The target was an HTH marR-type domain-containing protein.

Target sequence: MSLTSAATLATLARTGPRRITDLAAVEGVTQPAMTALVRVMEESGLVERRGDPSDKRVTLVCLTEAGASYVRTRHQAGVHAFERLIGELTGDEVEALAAALPALKHLADLENQDRERPKQ

Starting minibinder sequence: SKKDLLKVLKDSLDAMKEVDLKKIKDEEPRGIMILAILHAGLMVKEDPSESGDMSAIMTLQDIGEKYGLKMKEVNKAAKKLIKKVKKNQ

Structure prediction before any mutation:
Amino acid sequence: MSLTSAATLATLARTGPRRITDLAAVEGVTQPAMTALVRVMEESGLVERRGDPSDKRVTLVCLTEAGASYVRTRHQAGVHAFERLIGELTGDEVEALAAALPALKHLADLENQDRERPKQ
Amino acid sequence: SKKDLLKVLKDSLDAMKEVDLKKIKDEEPRGIMILAILHAGLMVKEDPSESGDMSAIMTLQDIGEKYGLKMKEVNKAAKKLIKKVKKNQ
């Protein structure tokens, strides 16, 4: 499964049914690209298309029960582990990491500047 | 290994550029978001399967939305992070 497809499933789990145009915008892809991804996920049984009761011209993409189960089993495992680990840190440890962040961001900026500058 | 950890940190910092962390005004929630991105990188490093990908994406989406980040930026950061971590293996 592509990363954009995985992110789309995650979005649907978080928000409920969405239009293809909305999904394309949230993923930063073209509408034709999102339509192709939705077709593949529909063929895999993870999503289905339904009419929008508020606008008959609009098609909504919805998780199936299989799609919801796919996302739920993966999300629960990852999110619970991270939240537990964060809860085990002291406030001082979190503050120490936060205080280090400006230096870490500066290193990332220097790396990207170096990559984009002419080589010496 | 130490080199592996530094590489994940580097990839995570590069992915952080896709989101505007300054929108998170309070220092502690901002720190939690940064830790979430680092943790997502480690999750993908340790589990490069689709399960690791989904876990990283959903963690970043949940926390990013909680702290008011734009989901287009969060999704772009998550995808960039996963790609970079996997390529450097």
């Amino acid at each position: 499964m592509s990363l954009t497809s995985a992110a789309t499933l995650a979005t649907l789990a978080r928000t409920g049914p969405r239009r293809i145009t909305d999904l394309a915008a949230v993923e930063g892809v073209t509408q034709p690209a999102m339509t192709a991804l939705v077709r593949v996920m529909e063929e895999s049984g993870l999503v289905e298309r339904r009419g929008d009761p508020s606008d008959k011209r609009v098609t909504l993409v919805c998780l199936t029960e299989a799609g919801a189960s796919y996302v739920r089993t993966r999300h629960q495992a990852g999110v619970h582990a991270f939240e537990r680990l964060i809860g085990e840190l002291t406030g001082d440890e979190v503050e120490a990491l936060a205080a280090a962040l400006p230096a870490l961001k500066h290193l990332a900026d220097l790396e990207n500047q170096d990559r984009e500058r002419p080589k010496q | 290994s130490k080199k592996d950890l530094l590489k994940v940190l580097k990839d995570s910092l590069d992915a952080m550029k896709e989101v505007d962390l300054k929108k998170i005004k309070d220092e502690e929630p901002r720190g939690i978001m940064i830790l979430a991105i680092l943790h997502a990188g480690l999750m993908v490093k340790e589990d490069p399967s689709e399960s690791g990908d989904m876990s990283a994406i959903m963690t970043l989406q949940d926390i990013g939305e909680k702290y008011g980040l734009k989901m287009k930026e969060v999704n772009k950061a998550a995808k960039k992070l996963i790609k970079k971590v996997k390529k450097n293996q």

Every structure and binding outcome described here came from computer prediction, and none was measured.

With Lys10Phe and Glu50Leu, the first candidate was predicted to grip the target worse than its parent, the starting design. Lys10, on binder helix 1, had formed a salt bridge with the target's Glu111, which phenylalanine only grazed. Glu50, on binder helix 3, had hydrogen-bonded to the target's Tyr70 and Met1 backbone, whereas leucine merely rested against Met1. Both swaps traded polar bonds for hydrophobic contact, so either could have been responsible.

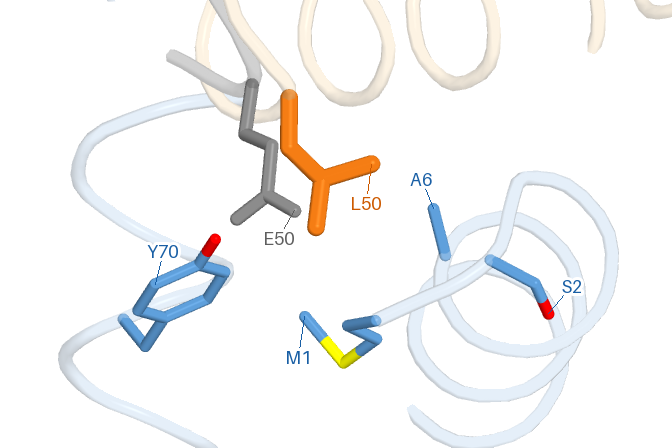
Glu50Leu near target Met1 and Tyr70, with the old side chain in gray, the new one in orange and target residues in blue. Dashes in these pictures mark polar contacts in a single prediction; the text goes by what most predictions agree on, which may be fewer bonds.

Adding Ser51Ala to the parent was expected to make binding no different. Serine and alanine both lay against the target's Arg74 from helix 3, suggesting that the serine hydroxyl had contributed little. The parent was kept.

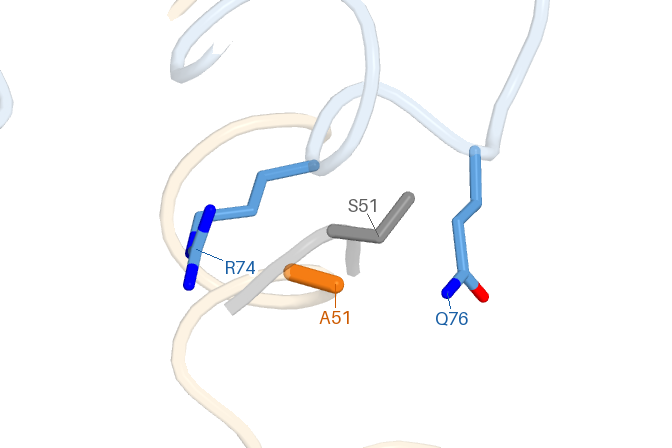
Ser51Ala near target Arg74 and Gln76.

With Glu50Leu introduced alone, the predicted affinity fell. Leucine again touched the target's Met1 but gave up both of glutamate's hydrogen bonds, and the binder's Lys10, Ser51 and Ile57 also lost contacts. This swap was therefore costly even without Lys10Phe, probably because a hydrocarbon side chain cannot satisfy polar partners.

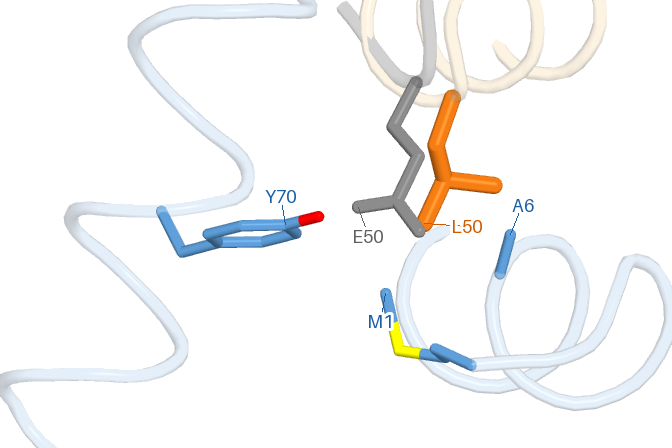
Glu50Leu near target Met1, Ala6 and Tyr70.

With Lys2Ser and Asp62Thr, the binder gripped the target better in the model and became the new parent. Position 2, on helix 1, made no lasting contact with either side chain. On helix 3, Asp62 had only brushed the target's Arg14 and Val79, while threonine packed against Val79. A methyl group suits a valine neighbour better than a carboxylate does, which plausibly explained the gain, though the swaps were not separated. The improvement came despite binder Lys10 losing its salt bridge to target Glu111.

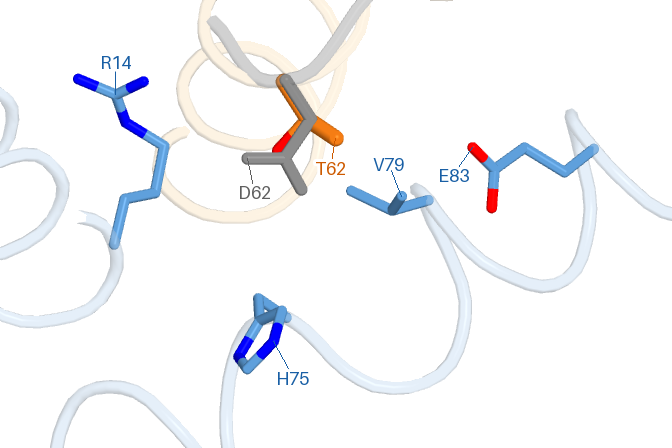
Asp62Thr near target Arg14, His75 and Val79.

Adding Ile57Glu was predicted to make binding far weaker. Ile57, on helix 3, had sat against the target's Ala6 and Ala7, and with glutamate no reliable complex could be modelled. Alanines offer a charge nothing to pair with, so this spot probably needed a hydrophobic side chain.

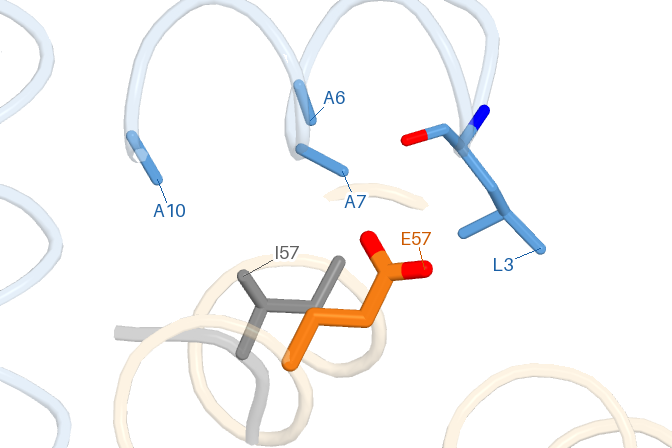
Ile57Glu near target Leu3, Ala6, Ala7 and Ala10.

With Glu50Tyr and Lys79Tyr introduced, the computed affinity held steady. Glu50 made only glancing contacts in this parent, whereas Tyr50 packed against the target's Met1, Ser2, Ala6 and Tyr70 and hydrogen-bonded to the backbone of Ser2 and Ala6. On binder helix 4, Tyr79 lay against target Leu3, Thr4 and Ala7 but surrendered lysine's hydrogen bond to Thr4 and salt bridge to Glu27. Gains and losses may have cancelled, and neither swap was kept.

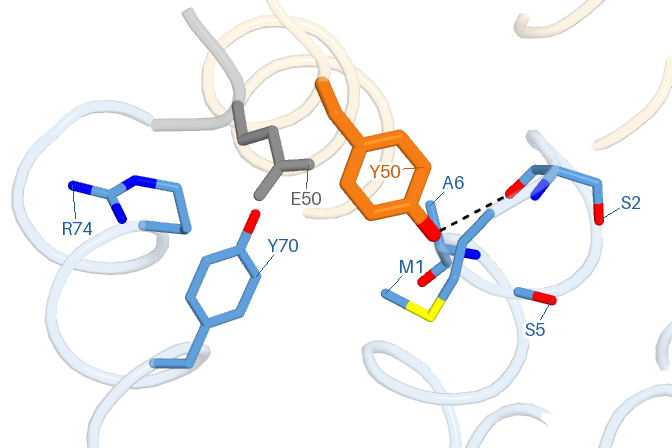
Glu50Tyr near target Met1, Ser2, Ala6 and Tyr70.

With Glu28Ala and Ile82Tyr, the predicted grip was far worse, and the binder had no dependable placement. Glu28, on helix 2, had been close to the like charge of the target's Glu95, so removing it might have been expected to help. Ile82, on helix 4, had packed against target Leu3, where a tyrosine ring may have been too bulky. The pairing left the cause uncertain.

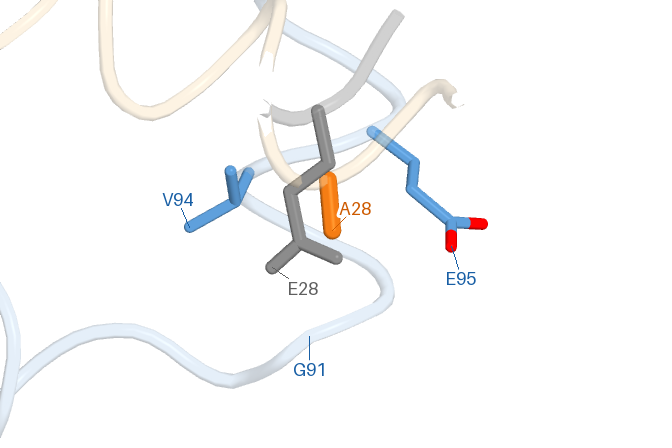
Glu28Ala near target Gly91, Val94 and Glu95.

Adding Gly31Ala and Asp53Ser was expected to make binding tighter, and this candidate became the parent. Gly31, on helix 2, had hardly reached the target's Ala98, while alanine's methyl packed against target Val94. Alanine also favors a helix more than glycine does. On helix 3, Ser53 kept only a trace of aspartate's contact with target Leu3, but removed a charge from beside that hydrophobic residue. Either swap could have helped.

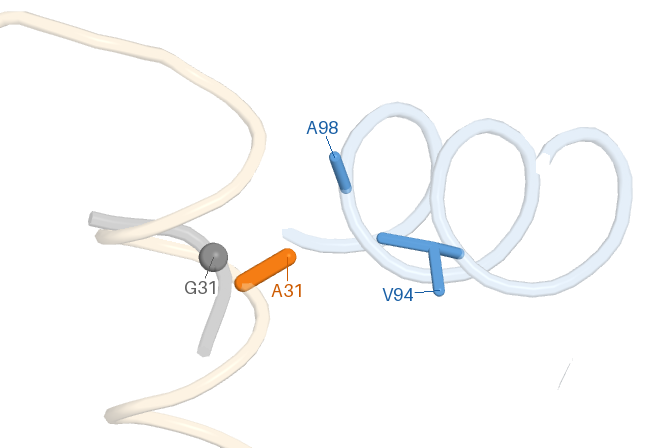
Gly31Ala near target Val94 and Ala98.

With Lys10His and Met54Glu introduced, the predicted affinity stayed about level, and the parent remained. Neither residue at position 10 held a contact. Met54, on helix 3, had packed against the target's Ala6, Leu9, Tyr70 and Arg74. Glutamate lost Leu9 but kept the others, adding a hydrogen bond to Tyr70 and a salt bridge to Arg74. Unlike at position 57, a charge here had partners, which may have paid for the lost hydrophobic packing.

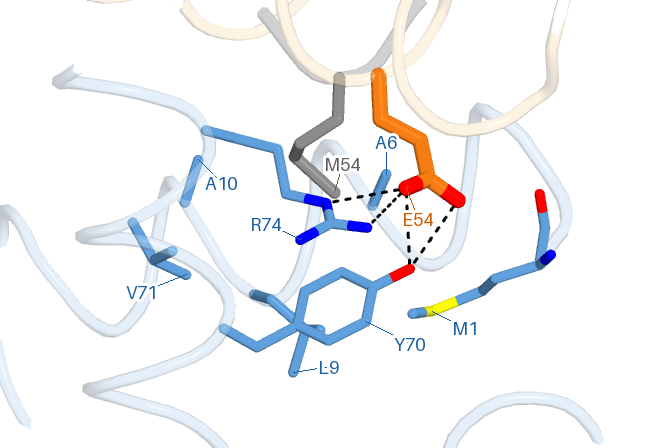
Met54Glu near target Ala6, Leu9, Tyr70 and Arg74.

With Glu50Ser, the binder was predicted to grip far worse, and no trustworthy complex emerged. In this parent, Glu50 packed against the target's Met1 and hydrogen-bonded to its backbone. Serine was probably too short to do either. Taken with leucine and tyrosine, this suggested that position 50 needed both reach and a hydrogen-bonding tip.

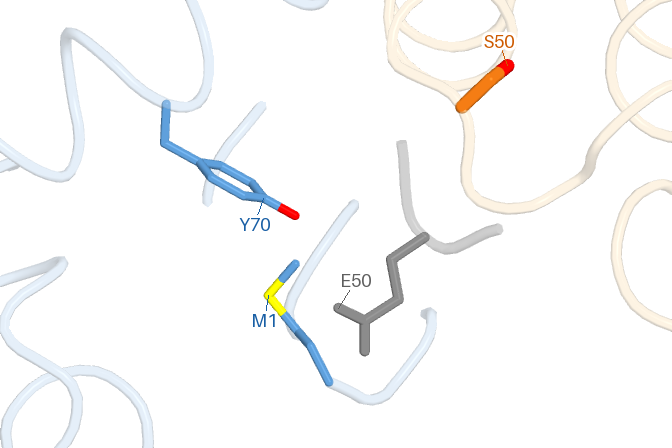
Glu50Ser, overlaid on the parent's pose, near target Met1 and Tyr70.

Adding Thr62Ala and Lys72Glu weakened the predicted binding. Ala62 touched the target's His75 instead of Val79, and Glu72, on helix 4, kept lysine's contact with target Val26 but not with Gly28. The binder also shifted, and its Leu35 came away from target Phe82 and Ile86. The result fitted a useful role for threonine against Val79, although the charge reversal at 72 could also have mattered.

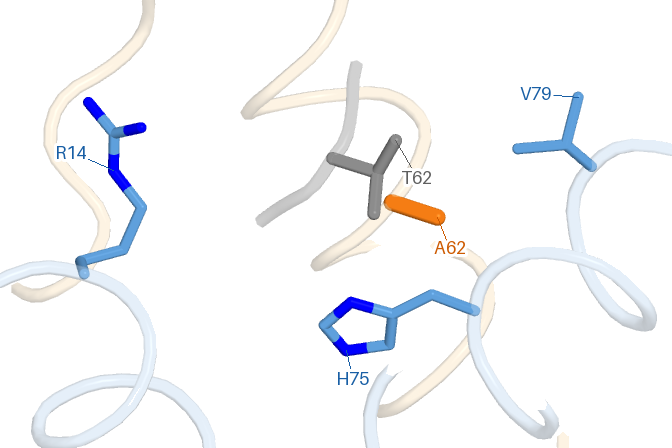
Thr62Ala near target Arg14, His75 and Val79.

With Leu13Ile and Ile34Ala introduced, the modelled affinity was essentially unchanged. On helix 1, Ile13 reached the target's Leu104 and Lys105, where leucine had made no stable contact in this parent. On helix 2, Ala34 still touched target Leu101 despite being smaller. This hydrophobic patch appeared to tolerate some reshaping, unless the swaps offset each other, and neither was carried forward.

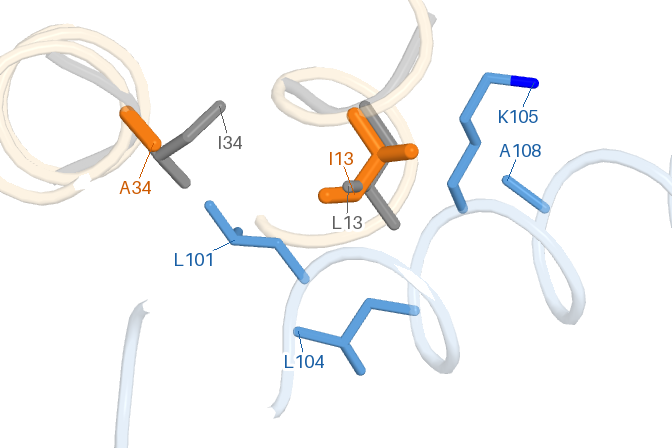
Leu13Ile and Ile34Ala near target Leu101, Leu104, Lys105 and Ala108.

With Leu9Asn and Gln61Glu, the computed grip was far worse, leaving no credible bound arrangement. Leu9, on helix 1, had packed against the target's Leu104, a poor neighbour for polar asparagine. Gln61, on helix 3, had hydrogen-bonded to target Arg14 and to the backbone of Ala7 and Thr11. Glutamate has a similar shape but cannot donate hydrogen bonds to backbone carbonyls. Either loss might have been enough.

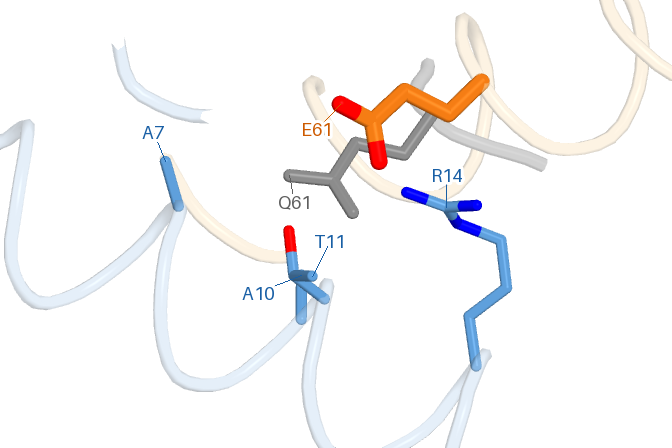
Gln61Glu near target Ala7, Ala10, Thr11 and Arg14.

Adding Thr59Phe and Ile82Trp was expected to make binding much weaker, and the binder could not be placed with confidence. Thr59, on helix 3, had hydrogen-bonded to the backbone of the target's Val79 and packed against its Phe82. Phenylalanine removed the hydroxyl and added bulk, while tryptophan enlarged the side chain facing target Leu3. Both candidates with an aromatic at binder position 82 fared badly, hinting at crowding, but each carried a second swap.

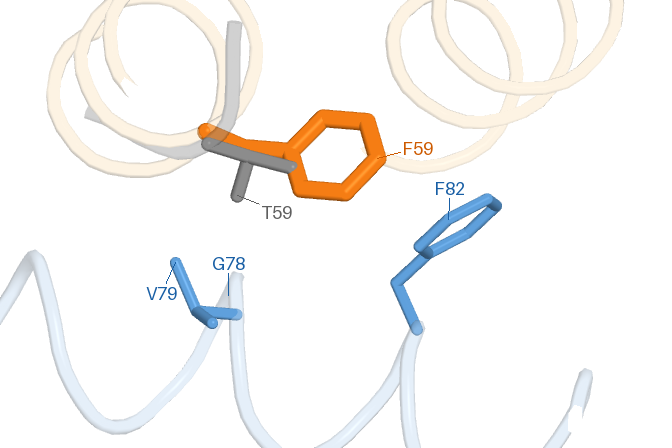
Thr59Phe near target Gly78, Val79 and Phe82.

With Ser51Asp introduced, the predicted affinity rose, giving a new parent. Serine had only skimmed the target's Arg74, whereas aspartate packed against it and hydrogen-bonded to target Tyr70. Nearby, binder Ser55 gained a hydrogen bond to Arg74. Since alanine had changed little here, the benefit probably came from the carboxylate, an acceptor for the tyrosine hydroxyl set beside a positive charge.

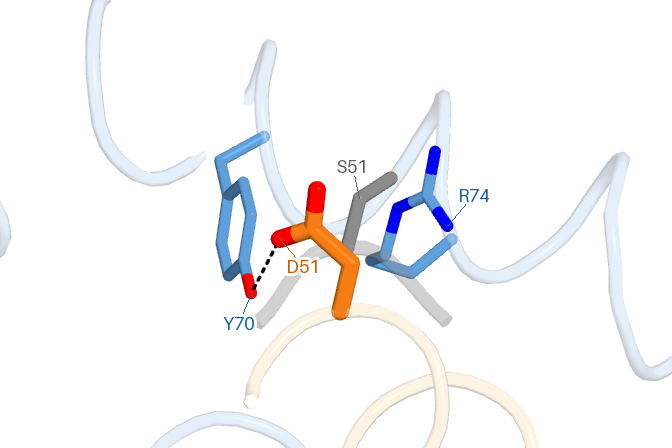
Ser51Asp near target Tyr70 and Arg74.

With Lys10Glu and Ser55Tyr, the binder gripped worse in the prediction. Lys10 had formed a salt bridge with the target's Asp109 in this parent, and glutamate found no partner. On helix 3, Tyr55 exchanged serine's hydrogen bonds with target Arg74 for packing and a backbone hydrogen bond at Gly78. Binder Asp51 gained a salt bridge to Arg74 but lost its bond to Tyr70. The ring may have disturbed this polar cluster, though the reversed charge at 10 was also a suspect.

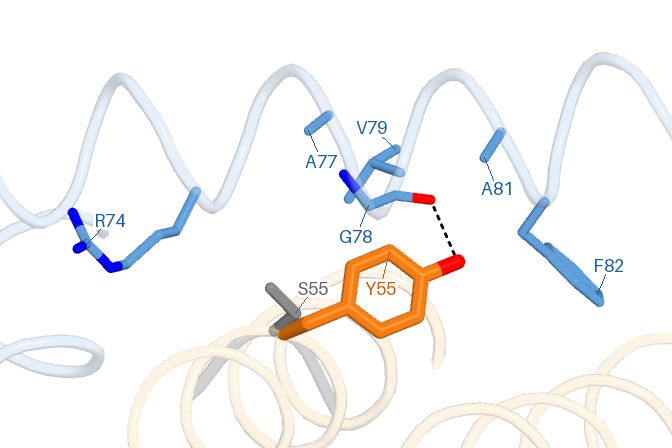
Ser55Tyr near target Arg74, Gly78 and Phe82.

Adding Leu6Val and His39Ile was predicted to make binding far weaker. On helix 1, the shorter valine lost leucine's contact with the target's Ala108. On helix 2, Ile39 kept histidine's contact with target Phe82 but not with Leu85. Binder Ile32 and Leu35 also came off Phe82, and Leu35 off Ile86. This wider loss of hydrophobic packing may have explained the size of the drop, whichever swap caused it.

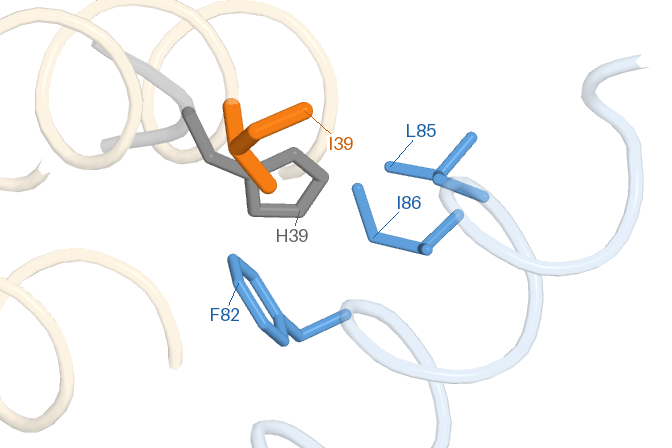
His39Ile near target Phe82, Leu85 and Ile86.

With Ile63Val and Glu65Ala introduced on helix 3, the computed affinity held steady. Valine stayed against the target's Phe82 but no longer reached Glu83. Alanine replaced the salt bridge to target Arg14 with simple packing, while binder Gln61 gained a hydrogen bond to target Thr11. The salt bridge thus seemed dispensable in this pairing, and the parent was retained.

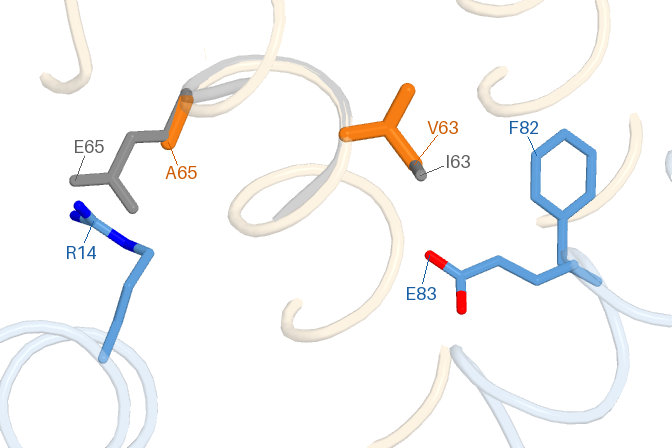
Ile63Val and Glu65Ala near target Arg14, Phe82 and Glu83.

The best design overall was the Ser51Asp candidate, which also carried Lys2Ser, Gly31Ala, Asp53Ser and Asp62Thr. It was predicted to bind far better than the starting design, with a confidently modelled interface.

Final sequence: SSKDLLKVLKDSLDAMKEVDLKKIKDEEPRAIMILAILHAGLMVKEDPSEDGSMSAIMTLQTIGEKYGLKMKEVNKAAKKLIKKVKKNQ

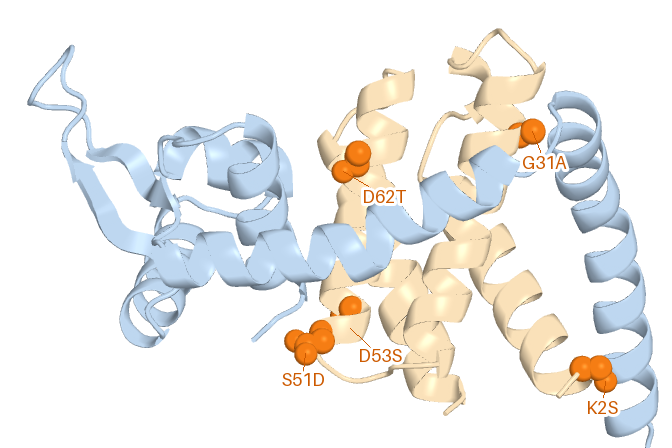
The final complex, with the target in pale blue, the binder in pale orange and side chains that differ from the start as orange spheres.

The predictions favored a binder that covered the target's hydrophobic surfaces with closely fitting side chains. On helix 2, binder Ile32, Leu35 and His39 gathered around target Phe82, with Ala31 against Val94. On helix 1, Leu6 and Leu9 met target Ala108 and Leu104. Helix 3 was best served by a hydrophobic residue at 57 against target Ala6 and Ala7, and by threonines at 59 and 62 beside Val79.

The favored polar residues had specific partners: a long hydrogen-bonding side chain at binder position 50 near target Met1, aspartate at 51 and serine at 55 by Tyr70 and Arg74, and glutamine at 61 along the backbone of Ala7 and Thr11. Binder positions 13, 34, 54, 63 and 65 appeared more forgiving.

The clearest changes to avoid, by these predictions, were glutamate at 57 and leucine or serine at 50. Paired swaps also cautioned, less firmly, against aromatics at 55, 59 or 82, against losing the amide at 61, and against disturbing the packing at 6, 9 or 39.